The target was a reverse transcriptase RNase H-like domain-containing protein from the Closterium peracerosum-strigosum-littorale complex.

Target sequence: MSPPVLRIADSERPFEVITDASDIAIGAVLMQDFGNGLQPIAYESRKMQSAERNYPVHYKEMLAIVYAFKMWRCYLTGADVTVRTDHKSL

Starting antibody Fv, with each chain numbered sequentially: VH: QVQLQESGGDLVKPGGSLRLSCAASGFTNSIYFMNWVRQAPGKGLEWLSSIFNIRGITNYADSVKGRFTISRDNAKNSLYLQMNSLRAEDTAVYYCARDDLKRGYLGTLVYWGQGTLVTVSS VL: QSALTQPPSASGSPGQSVTISCTGTSSDFIDDDDVSWYQQHPGKAPKLMIYEVSKRPSGVPDRFSGSKSGNTASLTVSGLQAEDEADYFCSSLAINLKLVFGGGTKLTVL

Computed backbone of the complex, before any changes:
Amino acid sequence: MSPPVLRIADSERPFEVITDASDIAIGAVLMQDFGNGLQPIAYESRKMQSAERNYPVHYKEMLAIVYAFKMWRCYLTGADVTVRTDHKSL
Amino acid sequence: QVQLQESGGDLVKPGGSLRLSCAASGFTNSIYFMNWVRQAPGKGLEWLSSIFNIRGITNYADSVKGRFTISRDNAKNSLYLQMNSLRAEDTAVYYCARDDLKRGYLGTLVYWGQGTLVTVSS
Amino acid sequence: QSALTQPPSASGSPGQSVTISCTGTSSDFIDDDDVSWYQQHPGKAPKLMIYEVSKRPSGVPDRFSGSKSGNTASLTVSGLQAEDEADYFCSSLAINLKLVFGGGTKLTVL
């Protein structure tokens, strides 16, 4: 059982943000391609607050995207960013 | 240079409808919220609505929900506000404004237009 | 309509410091880091002065500073100059990702 190796961010390469929202949690993975496919830079997640758990699915998707940008603004400010979402129920 | 310019403000009677437009130029990023904010004469700022450019997710202030509809046309790089069932209290200068999620925050309105005046009066 | 609470006015002499408060509830500050301050001169659109509680955009002088403790955010303007005379609005991200503004503070430079 090995944790994935996180790559050090390269501010000159595009970032990809993959987000996920469930009924109880939101999360995201920050990724870059260094020439051999997307590699993870960082992971973030949090539990939903009680008011948030009753939001419509599209709103939860938005929360995950906003959360990712807040957590990684040190990387994402001024960068090319692609966002993908992975609609899962957990 | 990043620019936003509103248009479509007019004098309308109570119960009427009006559609505002906001032309955007000079933006290079693909991830943002566009917003409508109004300011009644001599009063403060009131956020009305936002649209997230990815998937067109919208949000509204309770004061306008059901009467106002935010939309966009990506091909024209334009934002719209359809206003129905207008009331005297809707009289205000209407601004379009944009945050910049790539700068790491939501709800911070970095770019503003100059505003367009809507007057609702008999 | 619900709004953050600001004093309606504030004043100071040139060279002095003034602090403007902005108070809400926990539902008005769903994310402690999402407080912004805007300056508005008459007839002009608002201008962002402070974001994320205490950060300044490029071009805003360091005599503008922000802080927050609990549910009260503060904007401090030091070294007051005549051009600082304007209306100031705070904003925050509230519950359901709705943006709320304070009622505004008219700052007078005496």

All structures and binding effects described here came from computation rather than experiment.

Step 1 combined heavy Phe33Gln with heavy Lys102Phe, and predicted binding was weaker. Phe33, in CDR-H1, had rested on target helix residues Met62 and Val66. Lys102, in CDR-H3, had packed against target Phe69, Ala79 and Val81 and hydrogen-bonded to Thr77 and Ala79. The variant could not be placed reliably on the target, so either the lost aromatic packing or the change at 102 may have been responsible. The starting design remained the reference.

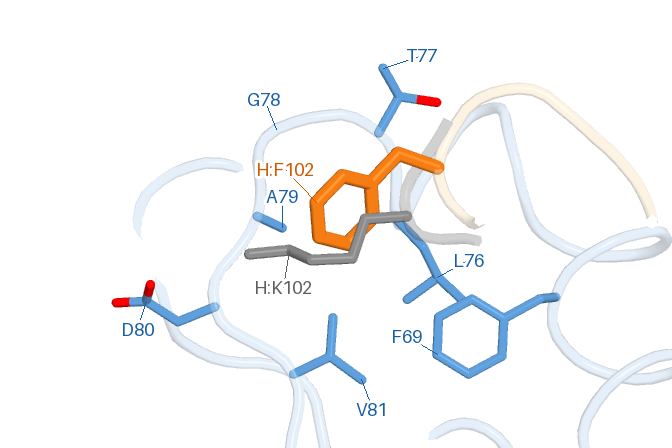
Heavy Lys102Phe, laid onto the earlier pose, near target Phe69, Thr77, Ala79 and Val81, with the old side chain gray, the new one orange and target residues blue. Dashes in these pictures mark polar contacts in a single prediction; the text goes by what most predictions agree on, which may be fewer bonds.

Step 2 introduced heavy Leu101Gly and light Asp34Gly, which together were predicted to impair binding. Leu101 had covered target Phe69, and Asp34 had formed a salt bridge with target Lys70. Glycine can supply neither contact and also loosens a backbone, which may explain why no dependable pose emerged. Both were set aside.

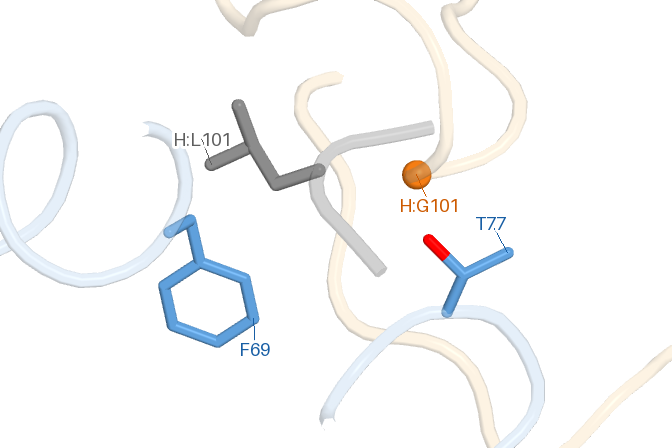
Heavy Leu101Gly with target Phe69 and Thr77.

In step 3, heavy Phe52Gln and light Glu52Lys gave a variant that ranked lower and was dropped. Heavy Phe52 had packed on target Ile65, while light Glu52 had been salt-bridged to target Arg73. The new pose was uncertain, but a polar amide facing isoleucine and a positive charge facing arginine were both plausible liabilities.

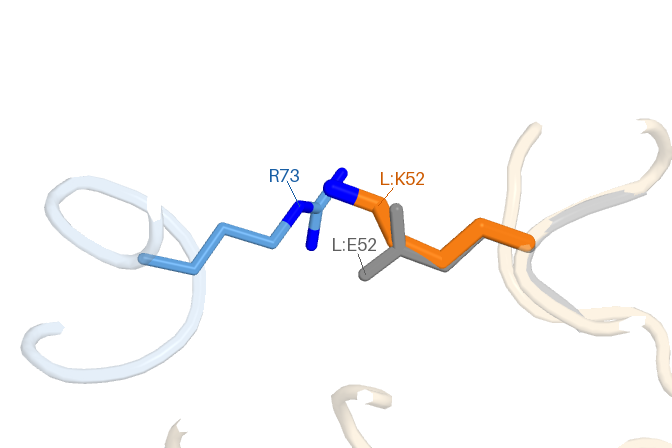
Light Glu52Lys, laid onto the earlier pose, beside target Arg73.

Step 4 paired light Asp31Gln with light Leu97Glu and was predicted to be tolerated, with no clear gain. Asp31 had made a salt bridge to target Lys70, and Leu97 had packed on target Met62 and Leu63, its backbone bonded to Tyr59. Now Gln31 only grazed target Glu52, Glu97 lay near that same negative charge, and heavy Ile31 lost contact with target Val81. These losses did not explain the level outcome. The reference was unchanged.

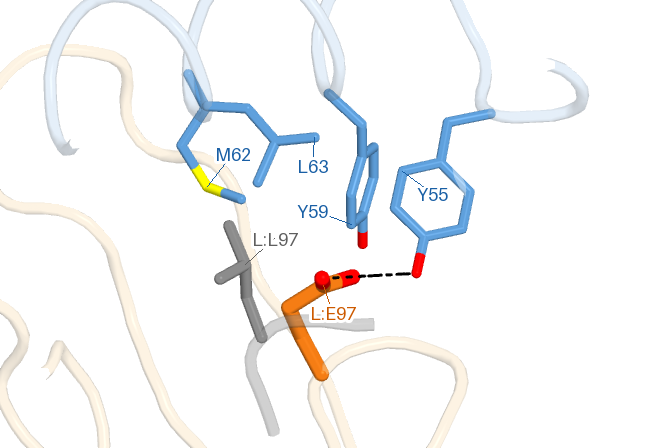
Light Leu97Glu with target Tyr55, Tyr59, Met62 and Leu63.

Step 5 tested heavy Lys102Gly alone, and predicted binding stayed about the same. The lysine's packing and hydrogen bonds gave way to a main-chain bond between Gly102 and target Gly78. Heavy Leu106 gained contact with target Lys70, while heavy Ile54 left target Val83. Apparently the long, charged side chain was dispensable where backbone could pair with the target loop. The glycine was not adopted.

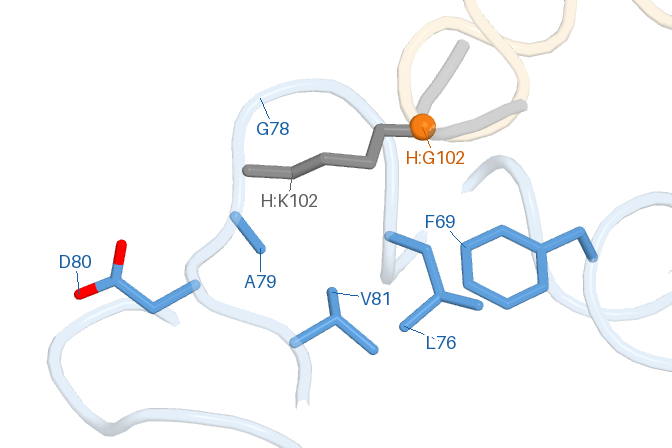
Heavy Lys102Gly with target Phe69, Gly78, Ala79 and Val81.

Heavy Ile54Leu, in step 6, ranked level with the reference and was not kept. The CDR-H2 isoleucine had packed on Val83 in a target strand, whereas leucine scarcely reached it. That contact therefore seemed to contribute little.

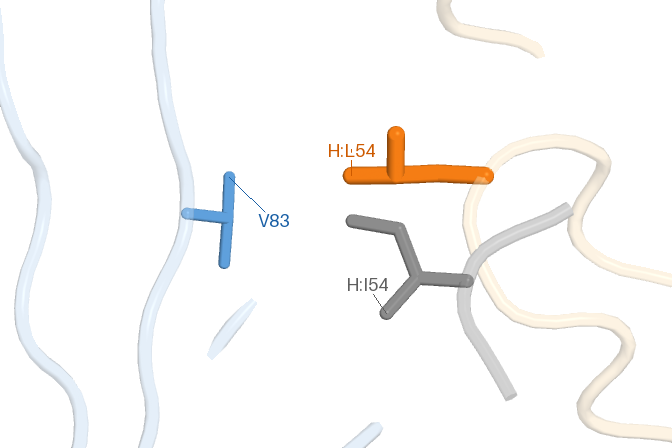
Heavy Ile54Leu beside target Val83.

Step 7 brought together heavy Leu106Ile and light Ile30Leu, and the result was expected to be a much stronger binder. Heavy residue 106 moved from target Val66 to Phe69 and Lys70. Light residue 30, previously just brushing target Gln49, now also packed on Lys70. Light Asp33 gained salt bridges to target Lys70 and Arg73. Heavy Lys102 exchanged bonds to target Thr77 and Ala79 for a main-chain bond to Gly78, and heavy Ile54 lost its packing on target Val83.

Both replacements altered only side-chain branching, so the gain probably came from a better fit around target Lys70, whose hydrocarbon stem can accept packing while its tip pairs with acids. Neither could be credited alone. This variant became the reference.

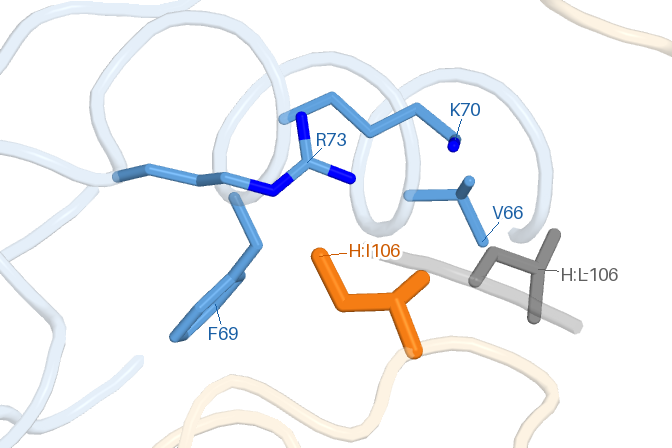
Heavy Leu106Ile with target Val66, Phe69, Lys70 and Arg73.

Step 8 made heavy Gly104Asp and heavy Ile106Val, a pair predicted to be damaging. Gly104 had hardly met target Thr77, whereas aspartate packed against it and formed a salt bridge with target Arg73. The shorter Val106 kept target Lys70 but no longer reached Phe69. Heavy Arg55 also lost packing on target Thr85, and light Lys55 came close to the like-charged target Arg73. The new salt bridge may not have repaid these costs or the loss of glycine's flexibility. The reference stood.

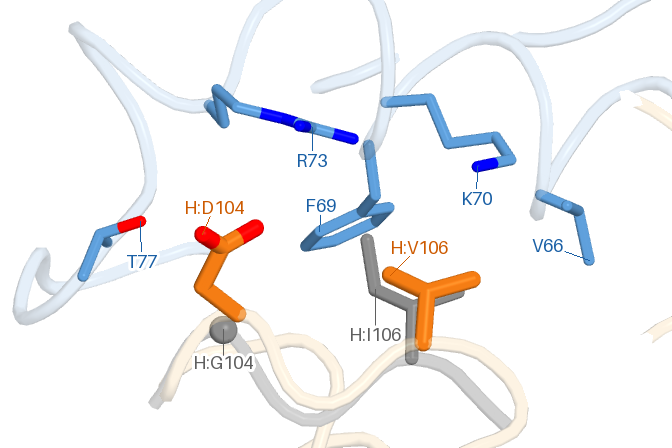
Heavy Ile106Val and Gly104Asp with target Phe69, Lys70, Arg73 and Thr77.

With heavy Phe33His and light Leu93Gly in step 9, predicted binding was far weaker. Phe33 had packed on target Met62, while Leu93 had only skimmed target Val66 and Lys70. No trustworthy pose was found. As in step 1, a more polar residue at heavy 33 may have suited methionine poorly, although removing Leu93 could also have unsettled CDR-L3. Neither was retained.

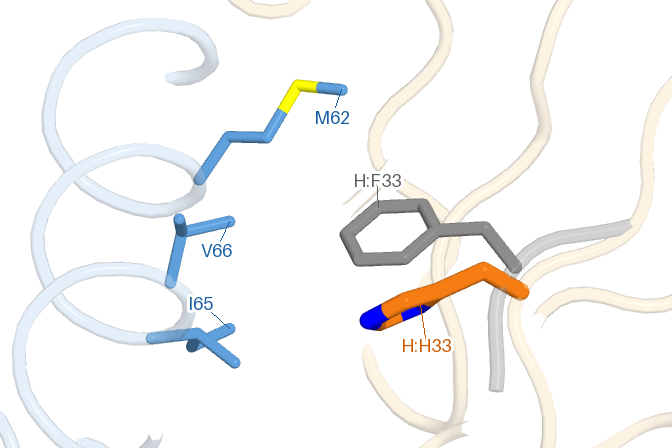
Heavy Phe33His, laid onto the earlier pose, near target Met62, Ile65 and Val66.

Step 10 tried heavy Lys102Tyr by itself, and it ranked far lower. Tyrosine preserved the main-chain bond to target Gly78, added a bond to that residue's backbone, and packed on Gly78 and Ala79 instead of Val81. Light Lys55 again approached target Arg73. The contacts hardly explained so large a drop, though a bulky ring may have fitted this loop badly. Lysine stayed in the reference.

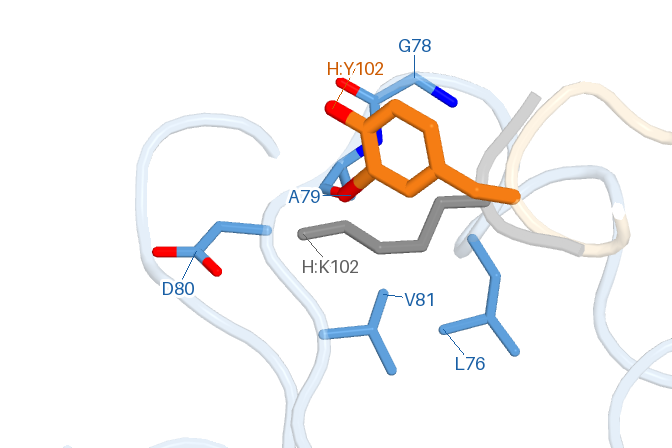
Heavy Lys102Tyr with target Gly78, Ala79 and Val81.

In step 11, heavy Ile31Leu and heavy Ser50Phe were predicted to impair binding severely. Ile31 had spanned target Phe69 and the strand segment Val81, Thr82 and Val83, and Ser50 had lain just within reach of target Met62. The variant's placement was unresolved. Altered branching might have spoiled the fit at 31, or phenylalanine might have crowded a site that had held only serine. The pair was discarded.

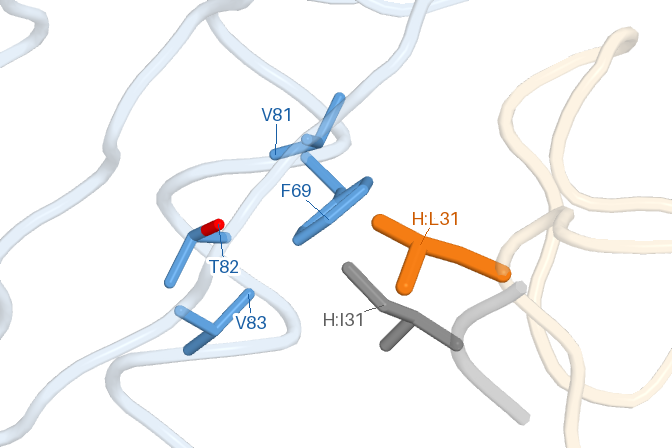
Heavy Ile31Leu with target Phe69, Val81, Thr82 and Val83.

Step 12 combined light Leu30Asn with light Glu52Lys, giving an expected weaker binder that was not carried forward. Asn30 kept little of the leucine's contact with target Lys70. Lys52 still packed on target Arg73, but like charges now stood where the salt bridge had been. Light Asp31 and Asp33 lost their salt bridges to target Lys70. New contacts, from light Asp32 to target Lys70 and from light Asp34 and heavy Gly104 to target Arg73, apparently did not compensate.

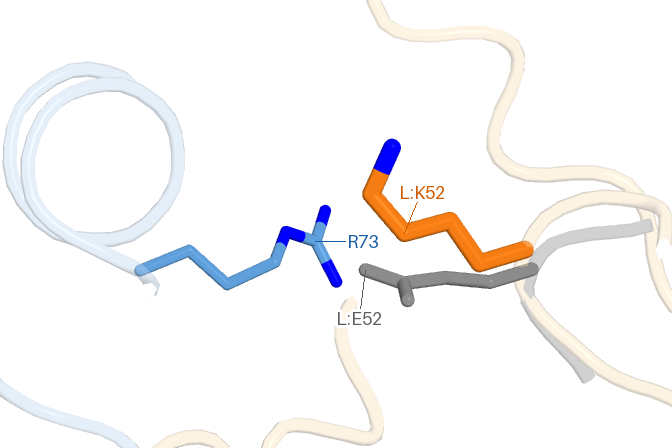
Light Glu52Lys beside target Arg73.

Heavy Lys102Asn, the sole replacement in step 13, was predicted to improve binding. Asparagine kept the main-chain bond to target Gly78 and the packing on Val81, and added a hydrogen bond to the backbone of Ala79. Nearby, heavy Asn29 now packed on target Asp80 and bonded to the backbone of Val81. Heavy Phe52 reached target Val83, although light Leu30 lost its packing on target Lys70. A compact amide plausibly satisfied the loop's backbone while letting CDR-H1 settle closer. This variant became the reference.

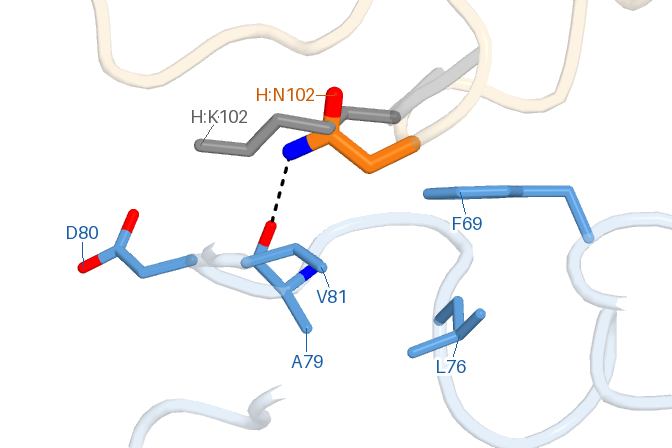
Heavy Lys102Asn with target Phe69, Ala79, Asp80 and Val81.

Step 14 made heavy Asn102Arg, and predicted binding was weaker. Arginine reproduced the asparagine's contacts with target Gly78, Ala79 and Val81. However, heavy Asn29 lost its hold on target Asp80 and Val81, and heavy Ile31 no longer packed on Val81. The cost seemed to fall on these neighbours, perhaps because the longer side chain took up their room. Asparagine was retained.

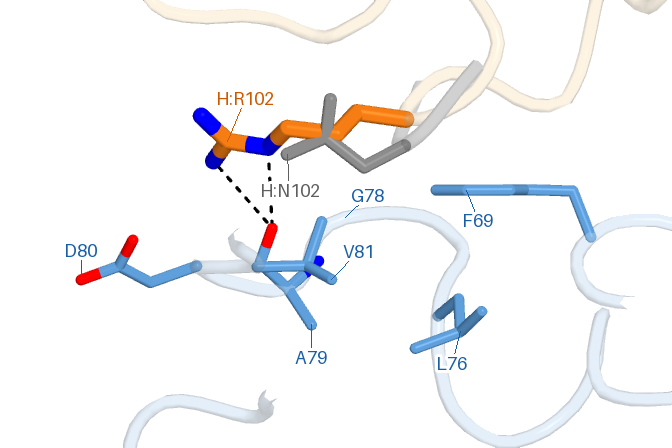
Heavy Asn102Arg with target Gly78, Ala79, Asp80 and Val81.

In step 15, heavy Ile57Thr with heavy Leu101Met ranked lower. Thr57 kept target His58 and Met62 but traded Glu61 for Tyr59, and Met101 extended from target Phe69 to Ile65 and Val66. Heavy Phe33, Phe52 and Thr58 also gained contacts along this target helix. Yet heavy Asn29 and Ile31 suffered the same losses as in step 14, suggesting that extra helix contact could not make up for a looser hold around target Val81. The reference was kept.

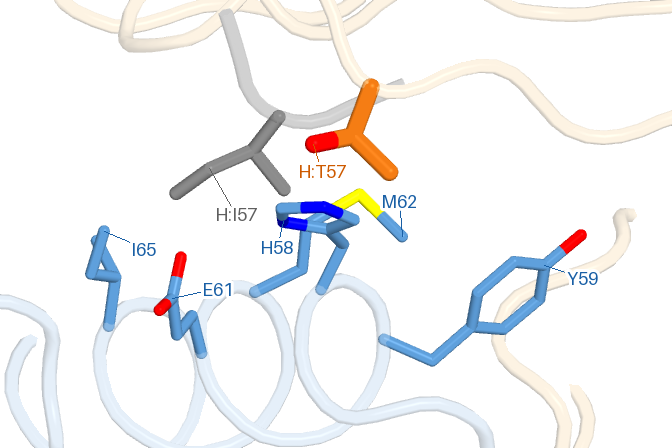
Heavy Ile57Thr with target His58, Tyr59, Glu61 and Met62.

Step 16 joined heavy Ile31Met and heavy Ile57Leu, which were predicted to be damaging and were not adopted. Met31 kept target Phe69 and Val83 but touched Thr82 in place of Val81. Leu57 met the same target residues as before: His58, Glu61 and Met62. Heavy Ile54 and Asn59 gained packing on target Val83 and Met62, respectively, but heavy Asn29 again lost its contacts and heavy Thr58 lost a bond to target His58. Weakened contact around target Val81 was once more a possible cause.

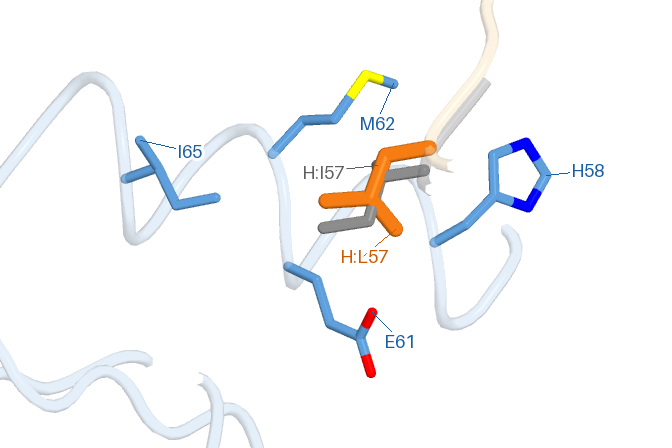
Heavy Ile57Leu with target His58, Glu61, Met62 and Ile65.

The best design overall was that of step 13, carrying heavy Lys102Asn, heavy Leu106Ile and light Ile30Leu. It ranked far higher than the start, and its interface was predicted with confidence.

Final sequence: VH: QVQLQESGGDLVKPGGSLRLSCAASGFTNSIYFMNWVRQAPGKGLEWLSSIFNIRGITNYADSVKGRFTISRDNAKNSLYLQMNSLRAEDTAVYYCARDDLNRGYIGTLVYWGQGTLVTVSS VL: QSALTQPPSASGSPGQSVTISCTGTSSDFLDDDDVSWYQQHPGKAPKLMIYEVSKRPSGVPDRFSGSKSGNTASLTVSGLQAEDEADYFCSSLAINLKLVFGGGTKLTVL

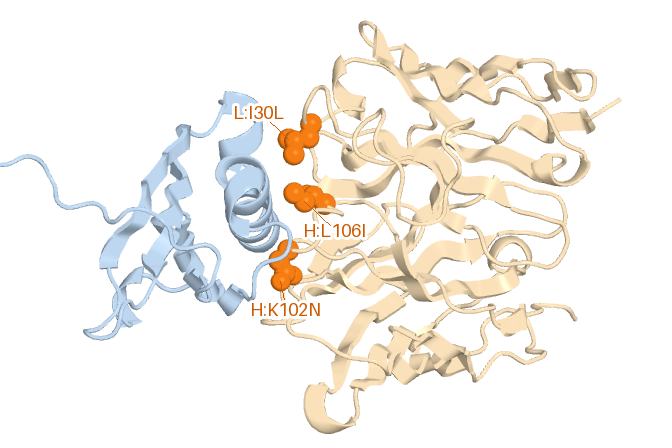
The whole final complex, with the target pale blue, the binder pale orange and side chains that differ from the start as orange spheres.

The predictions favored hydrophobic cover for the target's helix and adjoining strand. Heavy Phe33 and Ile57 and light Leu97 met target Met62, heavy Phe52 lay on target Ile65 and Val83, and heavy Ile31, Leu101 and Ile106 converged on target Phe69. Target Lys70 and Arg73 called for acidic partners, supplied by light Asp31, Asp33, Asp34 and Glu52. The target segment from Gly78 to Val81 was best served by compact polar residues able to bond to its backbone, namely heavy Asn102 and Asn29.

The predictions argued against tyrosine or arginine at heavy 102, the clearest lesson because each was tested alone. Paired replacements suggested, less firmly, avoiding polar residues at heavy 33 and 52, smaller ones at heavy 101 and 106, other shapes at heavy 31, and a positive charge opposite target Arg73. Heavy 54 appeared more forgiving, as did light 31 and 97 in the starting design. Overall, the predictions favored close fits around target Phe69, Lys70 and Val81 over contacts added at their expense.